A nanobody against ribosomal protein bL17

The target is bL17, a protein of the bacterial large ribosomal subunit: MKNRKLGRDSAHRKALLRNLSTSLIVHGRIETTEKKAMELRSVADKLVTLAKRGDLHARREAAKIVFNVVADEKTGQTALQKLFDEVGPKYADRNGGYTRVIKTEMRRGDAAPMAIIEFV

The starting nanobody, numbered sequentially rather than by an antibody scheme, is: QVQLVESGGGLVQPGRSLRLSCAASGYTSGPSVMAWYRQAPGKQRELVASIFWYVGPEYADSVKGRFTISRDNGKNTVYLQMNSLKPEDTAVYYCNVMDKDYWGQGTQVTVSS

The predicted pose of the binder on its target:
Amino acid sequence: MKNRKLGRDSAHRKALLRNLSTSLIVHGRIETTEKKAMELRSVADKLVTLAKRGDLHARREAAKIVFNVVADEKTGQTALQKLFDEVGPKYADRNGGYTRVIKTEMRRGDAAPMAIIEFV
Amino acid sequence: QVQLVESGGGLVQPGRSLRLSCAASGYTSGPSVMAWYRQAPGKQRELVASIFWYVGPEYADSVKGRFTISRDNGKNTVYLQMNSLKPEDTAVYYCNVMDKDYWGQGTQVTVSS
Repeated sequence: MKNRKLGRDSAHRKALLRNLSTSLIVHGRIETTEKKAMELRSVADKLVTLAKRGDLHARREAAKIVFNVVADEKTGQTALQKLFDEVGPKYADRNGGYTRVIKTEMRRGDAAPMAIIEFV
Repeated sequence: QVQLVESGGGLVQPGRSLRLSCAASGYTSGPSVMAWYRQAPGKQRELVASIFWYVGPEYADSVKGRFTISRDNGKNTVYLQMNSLKPEDTAVYYCNVMDKDYWGQGTQVTVSS
């Protein structure tokens, strides 16, 4: 059961989307509710578009969304570095559609439909 | 099946402390967002505290400095340490996995003389 509050729900939802976006970059795929996966698709498209530009302004914009956390403990690569150094170049020749959402059909009395979102 | 079970509630005097626990089974607490909500009689359910995988916890203004959320990933458990309890903290407290929309059944906290 969810109740809406002005401001707090919006800020909290923003933090949730930032957490999921960062996790998607770090892991390449994540599981969440179908609704959140659909919301995350547009955020992910924005991030990849920024990563393809690669300039300082794009990095500053992406940093407003992607948390400054380590993505690869072996190299110390951060999530933001991974976005710009790996994800962006991977999709240099693609215009949109950088993620797919796969509905999972395994249900166990769950309250919400689940899905996987991953980079193409 | 995922199950979230809250415990640690009870009746306490103002100024005292309680520690709530939320044990999850059938679910790994990996990169997930966990939260505590509360609902007082006749009021809307409100967010109390949340703990994100990648950043530190966030708190409602009404509990900042008094409540602390923490997690033990090894035990798949989230805690809410509630200090300096006030009568207005009286509510049913619910554990929630925000990114997957799982809820516990709640534990009653009553702060009264």

The site centres on a helical stretch of the target from H12 to H27, flanked by F67 and V69 on one side and the strand residues E31, T32 and M114 on the other. At the start, the binder's CDR1 and CDR2 lie against the helix, Y54 of CDR2 extends to F67 and V69, and CDR3 reaches the strands and target K36.

No affinity measurements support what follows; structures and outcomes alike are predictions. Each trial is compared with the parent sequence, the best design up to that point.

Trial 1. From what the model says, D99N likely diminishes binding. In the parent, this CDR3 aspartate rests against target L20 and hydrogen-bonds through its backbone to target T32. The variant cannot be placed reliably. Asparagine keeps the shape but drops the charge, so the charge may matter.

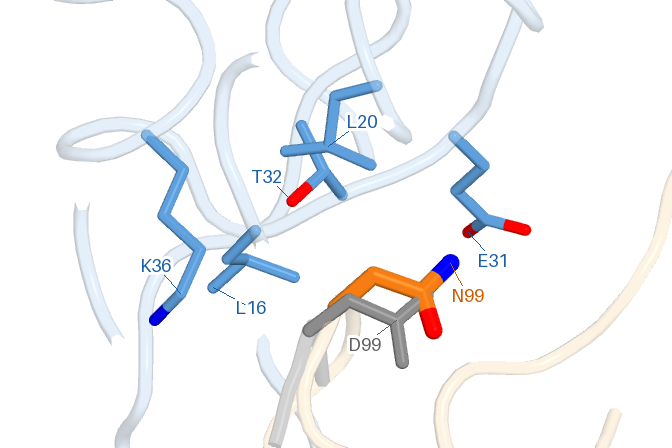
D99N near target L16, L20, E31, T32 and K36, with the old side chain gray, the new one orange and target residues blue. Throughout, dashed lines are the polar contacts of just the one model drawn; only those that persist from model to model count as bonds in the text.

Trial 2. The predicted outcome of D101W is a large loss. The CDR3 aspartate touches target A112, whereas the tryptophan variant finds no dependable docking. Either the ring's bulk or the missing charge could be responsible.

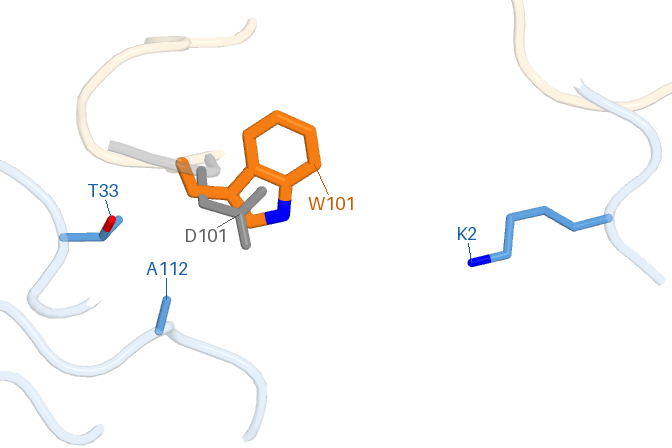
D101W with target K2, T33 and A112.

Trial 3. Consider V33A, which is predicted to improve binding. The CDR1 valine sits against target L16 and N19; alanine only grazes L16, but the backbone of binder Y54 gains a hydrogen bond to N19. The smaller side chain may let CDR2 settle against the helix. V33A enters the parent sequence.

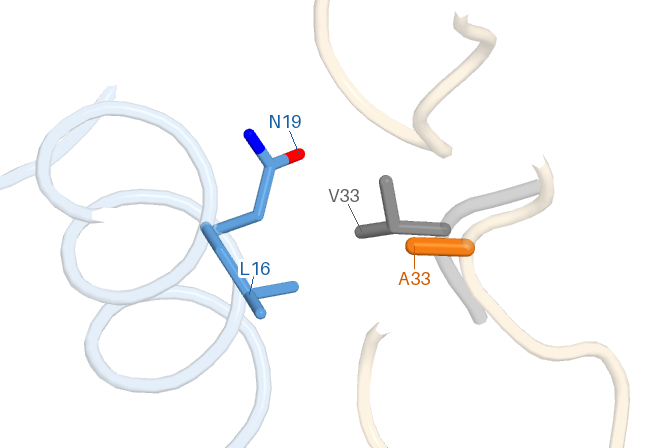
V33A with target L16 and N19.

Trial 4. As I read the prediction, D99Y is a large loss for binding. In this parent, the backbone of D99 bonds to target T32 and to the backbone of T33. With tyrosine, the model cannot position the binder with any certainty. A large, neutral ring probably suits this close approach poorly.

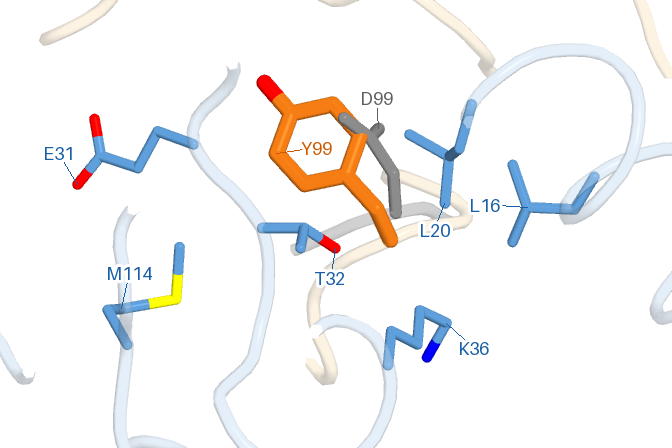
D99Y laid onto the parent's pose, with target L16, L20, E31, T32, K36 and M114.

Trial 5. According to the model, M98E likely enhances binding. The CDR3 methionine touches target L16. Glutamate keeps that contact, lies against target H12 and hydrogen-bonds to it, while binder S50 gives up its own bond to H12. A carboxylate is plausibly the better partner for histidine, and M98E is kept.

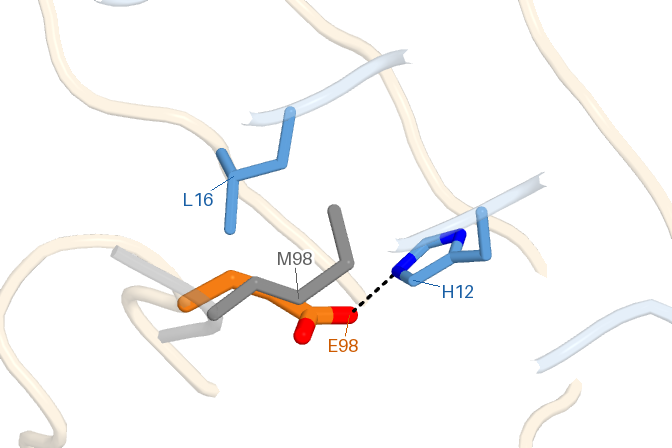
M98E with target H12 and L16.

Trial 6. The computed outcome of D99N, now alongside A33 and E98, is a large loss. The parent's backbone bonds to target T32 and T33 give way to an uncertain placement. The new acid next door evidently does not substitute for the aspartate.

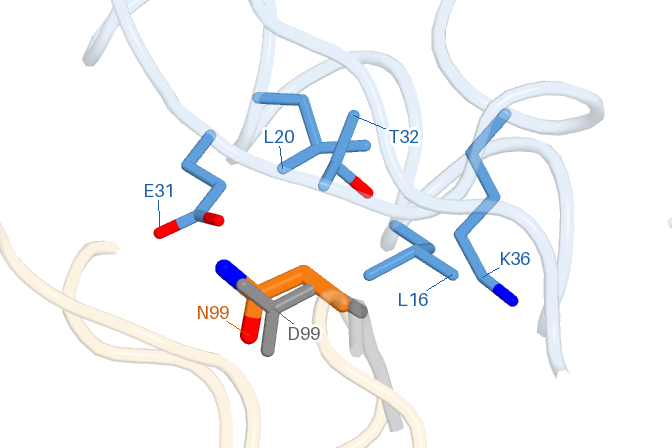
D99N with target L16, L20, E31, T32 and K36.

Trial 7. Consider D99T, which in the model worsens binding greatly. Threonine keeps the backbone bond to target T32 and touches L20, but the bond to T33 goes and the binder sits differently. A neutral, branched residue may not support the loop conformation that aspartate does.

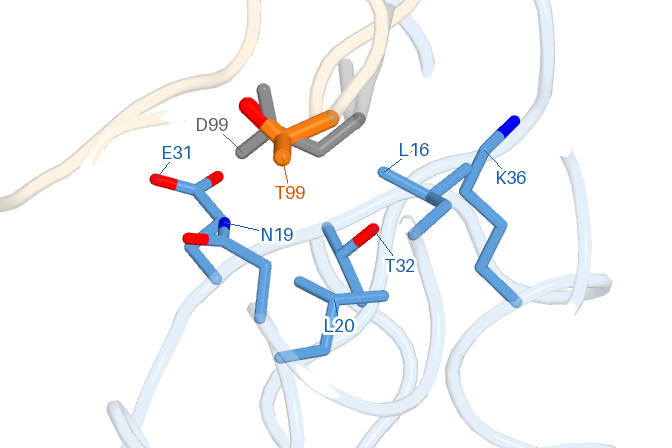
D99T with target L16, N19, L20, E31, T32 and K36.

Trial 8. The way I see it, K100F is a predicted gain for binding. The CDR3 lysine lies against target E31 and M114, with a backbone bond to R107. Phenylalanine loses that bond but covers E31, T32 and M114. A flat ring probably fits the methionine and neighbouring strand better than a flexible, charged chain. K100F is carried forward.

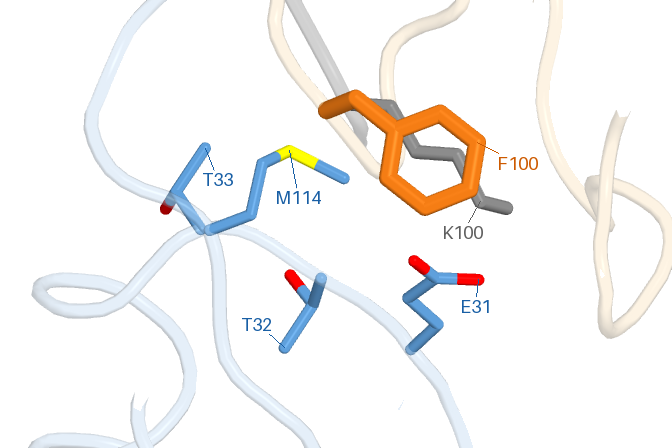
K100F with target E31, T32, T33 and M114.

Trial 9. From what the model says, Y54F likely weakens binding. Both rings contact target N19, T22, S23, F67 and V69, and both residues keep the backbone bond to N19. Only the hydroxyl is removed, and the contacts do not explain the loss.

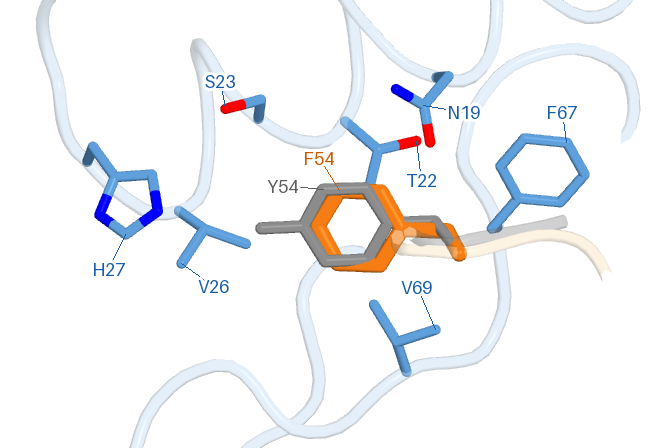
Y54F with target N19, T22, S23, V26, H27, F67 and V69.

Trial 10. The predicted outcome of D99E is a loss. Glutamate retains the contacts with target L20 and T32 and adds a backbone bond to T33. Binder E98 gains a backbone bond to target K36, and binder D101 a salt bridge to K36 and contact with T33. However, binder S32 loses its backbone bond to target N19. The longer acid may favor CDR3 at the expense of CDR1, so charge alone seems insufficient.

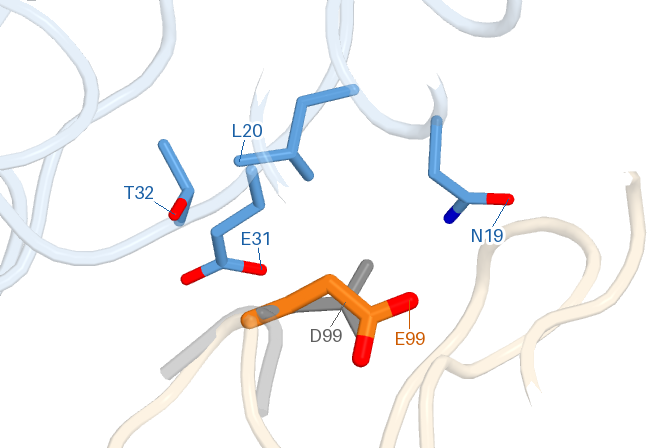
D99E with target N19, L20, E31 and T32.

Trial 11. Consider S32I/Y54F/F100T, which is computed to worsen binding greatly. In CDR1, S32 bonds to target N19 through both backbone and side chain; isoleucine merely leans on N19 and L20. F54 keeps the tyrosine's contacts, while T100 leaves target E31, T32 and M114 and only brushes T33 and A112. The binder moves, and S50 takes the H12 bond back from E98. No single replacement can be assigned the whole loss.

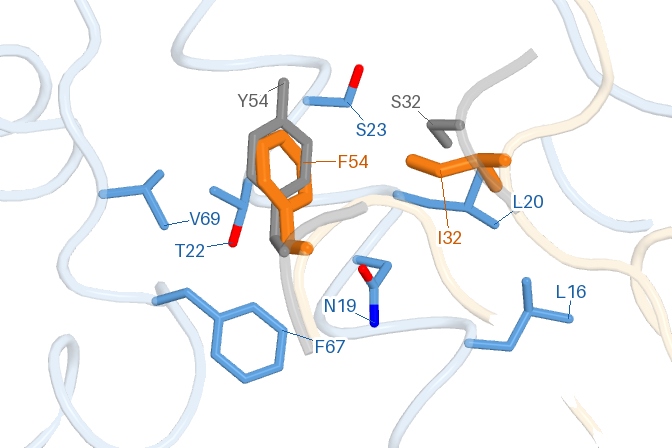
Y54F and S32I with target L16, N19, L20, T22, S23, F67 and V69.

Trial 12. As I read the model, S32L is a large loss for binding. Leucine forfeits both bonds to target N19 and makes no lasting contact, and binder T28 loses its bond to target E31. This position appears to need a small polar group facing the asparagine amide.

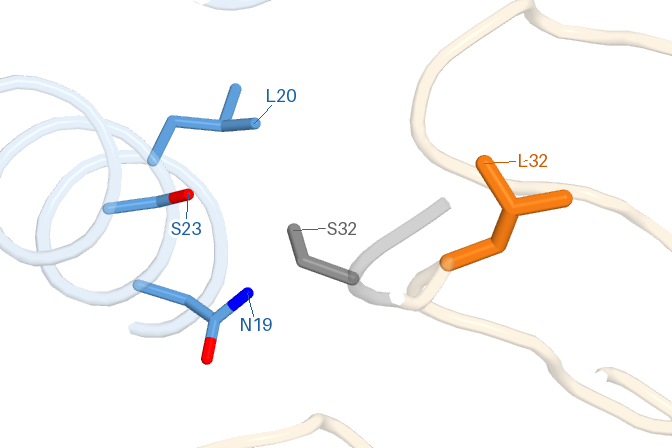
S32L with target N19, L20 and S23.

Trial 13. According to the model, V55G likely diminishes binding. The CDR2 valine rests on target F67, which glycine hardly reaches. Binder E98 gains a backbone bond to target K36, but binder S32 and T28 lose their bonds to N19 and E31. Removing the side chain may cost nonpolar contact and loosen the loop.

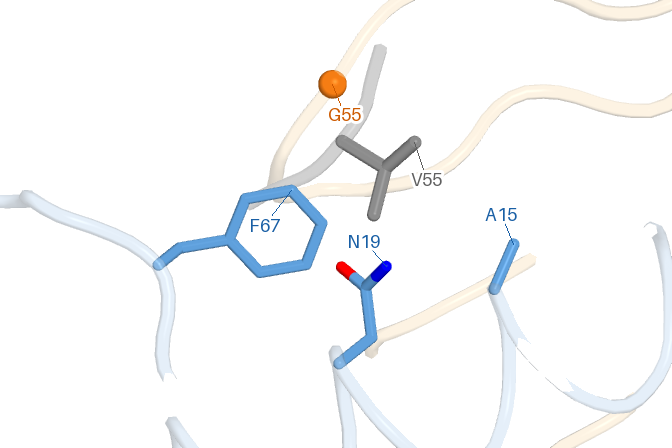
V55G with target A15, N19 and F67.

Trial 14. The predicted outcome of G26E/S32I/Y54W is a large loss. In the parent, G26 of CDR1 stays clear of the target, S32 bonds to target N19, and Y54 spans the helix, F67 and V69. The variant has no trustworthy placement. Losing the serine is a plausible cause, but the replacements cannot be separated.

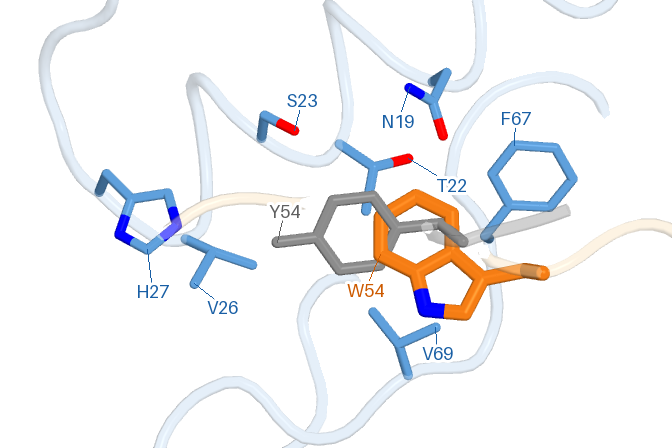
Y54W with target N19, T22, S23, V26, H27, F67 and V69.

Trial 15. Consider P31I/S50G/V55A, which is predicted to improve binding. Binder position 31 makes no persistent contact before or after, G50 drops the serine's faint touch on target H12, and A55 still meets target F67. Binder E58 gains a hydrogen bond to H12, perhaps using room left by the serine, although binder T28 and W53 lose their bonds to target E31 and N19, and D99 leaves L20. The credit belongs to the set, and all three are kept.

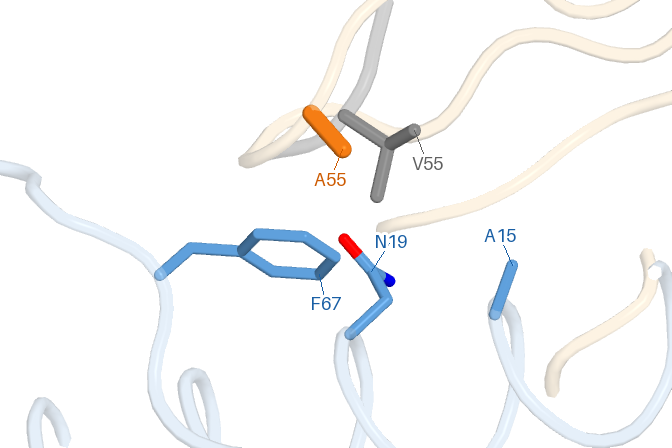
V55A with target A15, N19 and F67.

Trial 16. The way I see it, S32L on this new parent is a large predicted loss. The backbone bond to target N19 survives, but the side-chain bond goes, as does the bond from binder Y54 to target H27. This points to the serine hydroxyl, though leucine's bulk may also count.

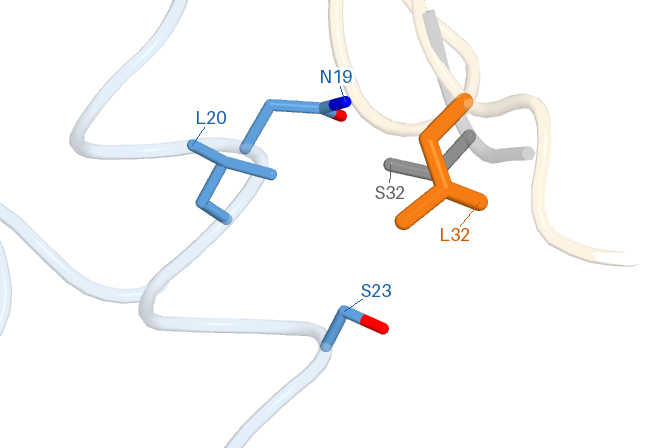
S32L with target N19, L20 and S23.

Trial 17. From what the model says, Y54F now likely has little effect on binding. Phenylalanine loses the hydroxyl's bond to target H27, keeps the other contacts and adds one with target V26. The H27 bond seems dispensable here, and the contrast with trial 9 suggests that the replacement depends on its background. The parent retains Y54.

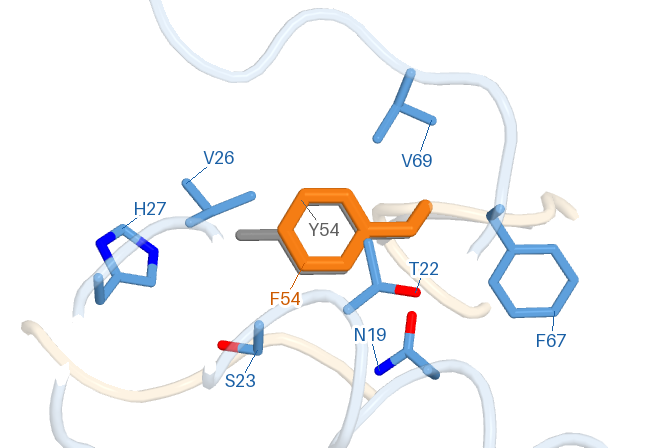
Y54F with target N19, T22, S23, V26, H27, F67 and V69.

The best design carries P31I/V33A/S50G/V55A/M98E/K100F. It has a confidently modelled interface and is predicted to bind far better than the start: QVQLVESGGGLVQPGRSLRLSCAASGYTSGISAMAWYRQAPGKQRELVAGIFWYAGPEYADSVKGRFTISRDNGKNTVYLQMNSLKPEDTAVYYCNVEDFDYWGQGTQVTVSS

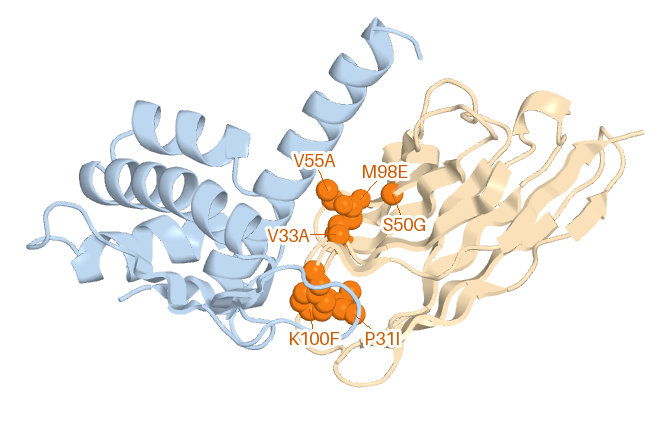
The final complex, with the target pale blue, the binder pale orange and side chains that differ from the start as orange spheres.

Along the target helix, the predictions favor a small polar serine at binder position 32 bonding to N19, with alanine rather than valine at 33. Target H12 suits acidic partners, E98 and E58, with binder L47 and F52 packed around it. An aromatic ring at 54 bridges the helix to target F67 and V69, with tyrosine the safer choice, and a small nonpolar side chain at 55 maintains contact with F67. At the strands, the predictions favor aspartate at 99, whose backbone bonds to target T32 and T33, and phenylalanine at 100 over target E31 and M114. They disfavor bulky hydrophobic residues at 32, glycine at 55, tryptophan at 101, and every replacement tried for D99, even glutamate.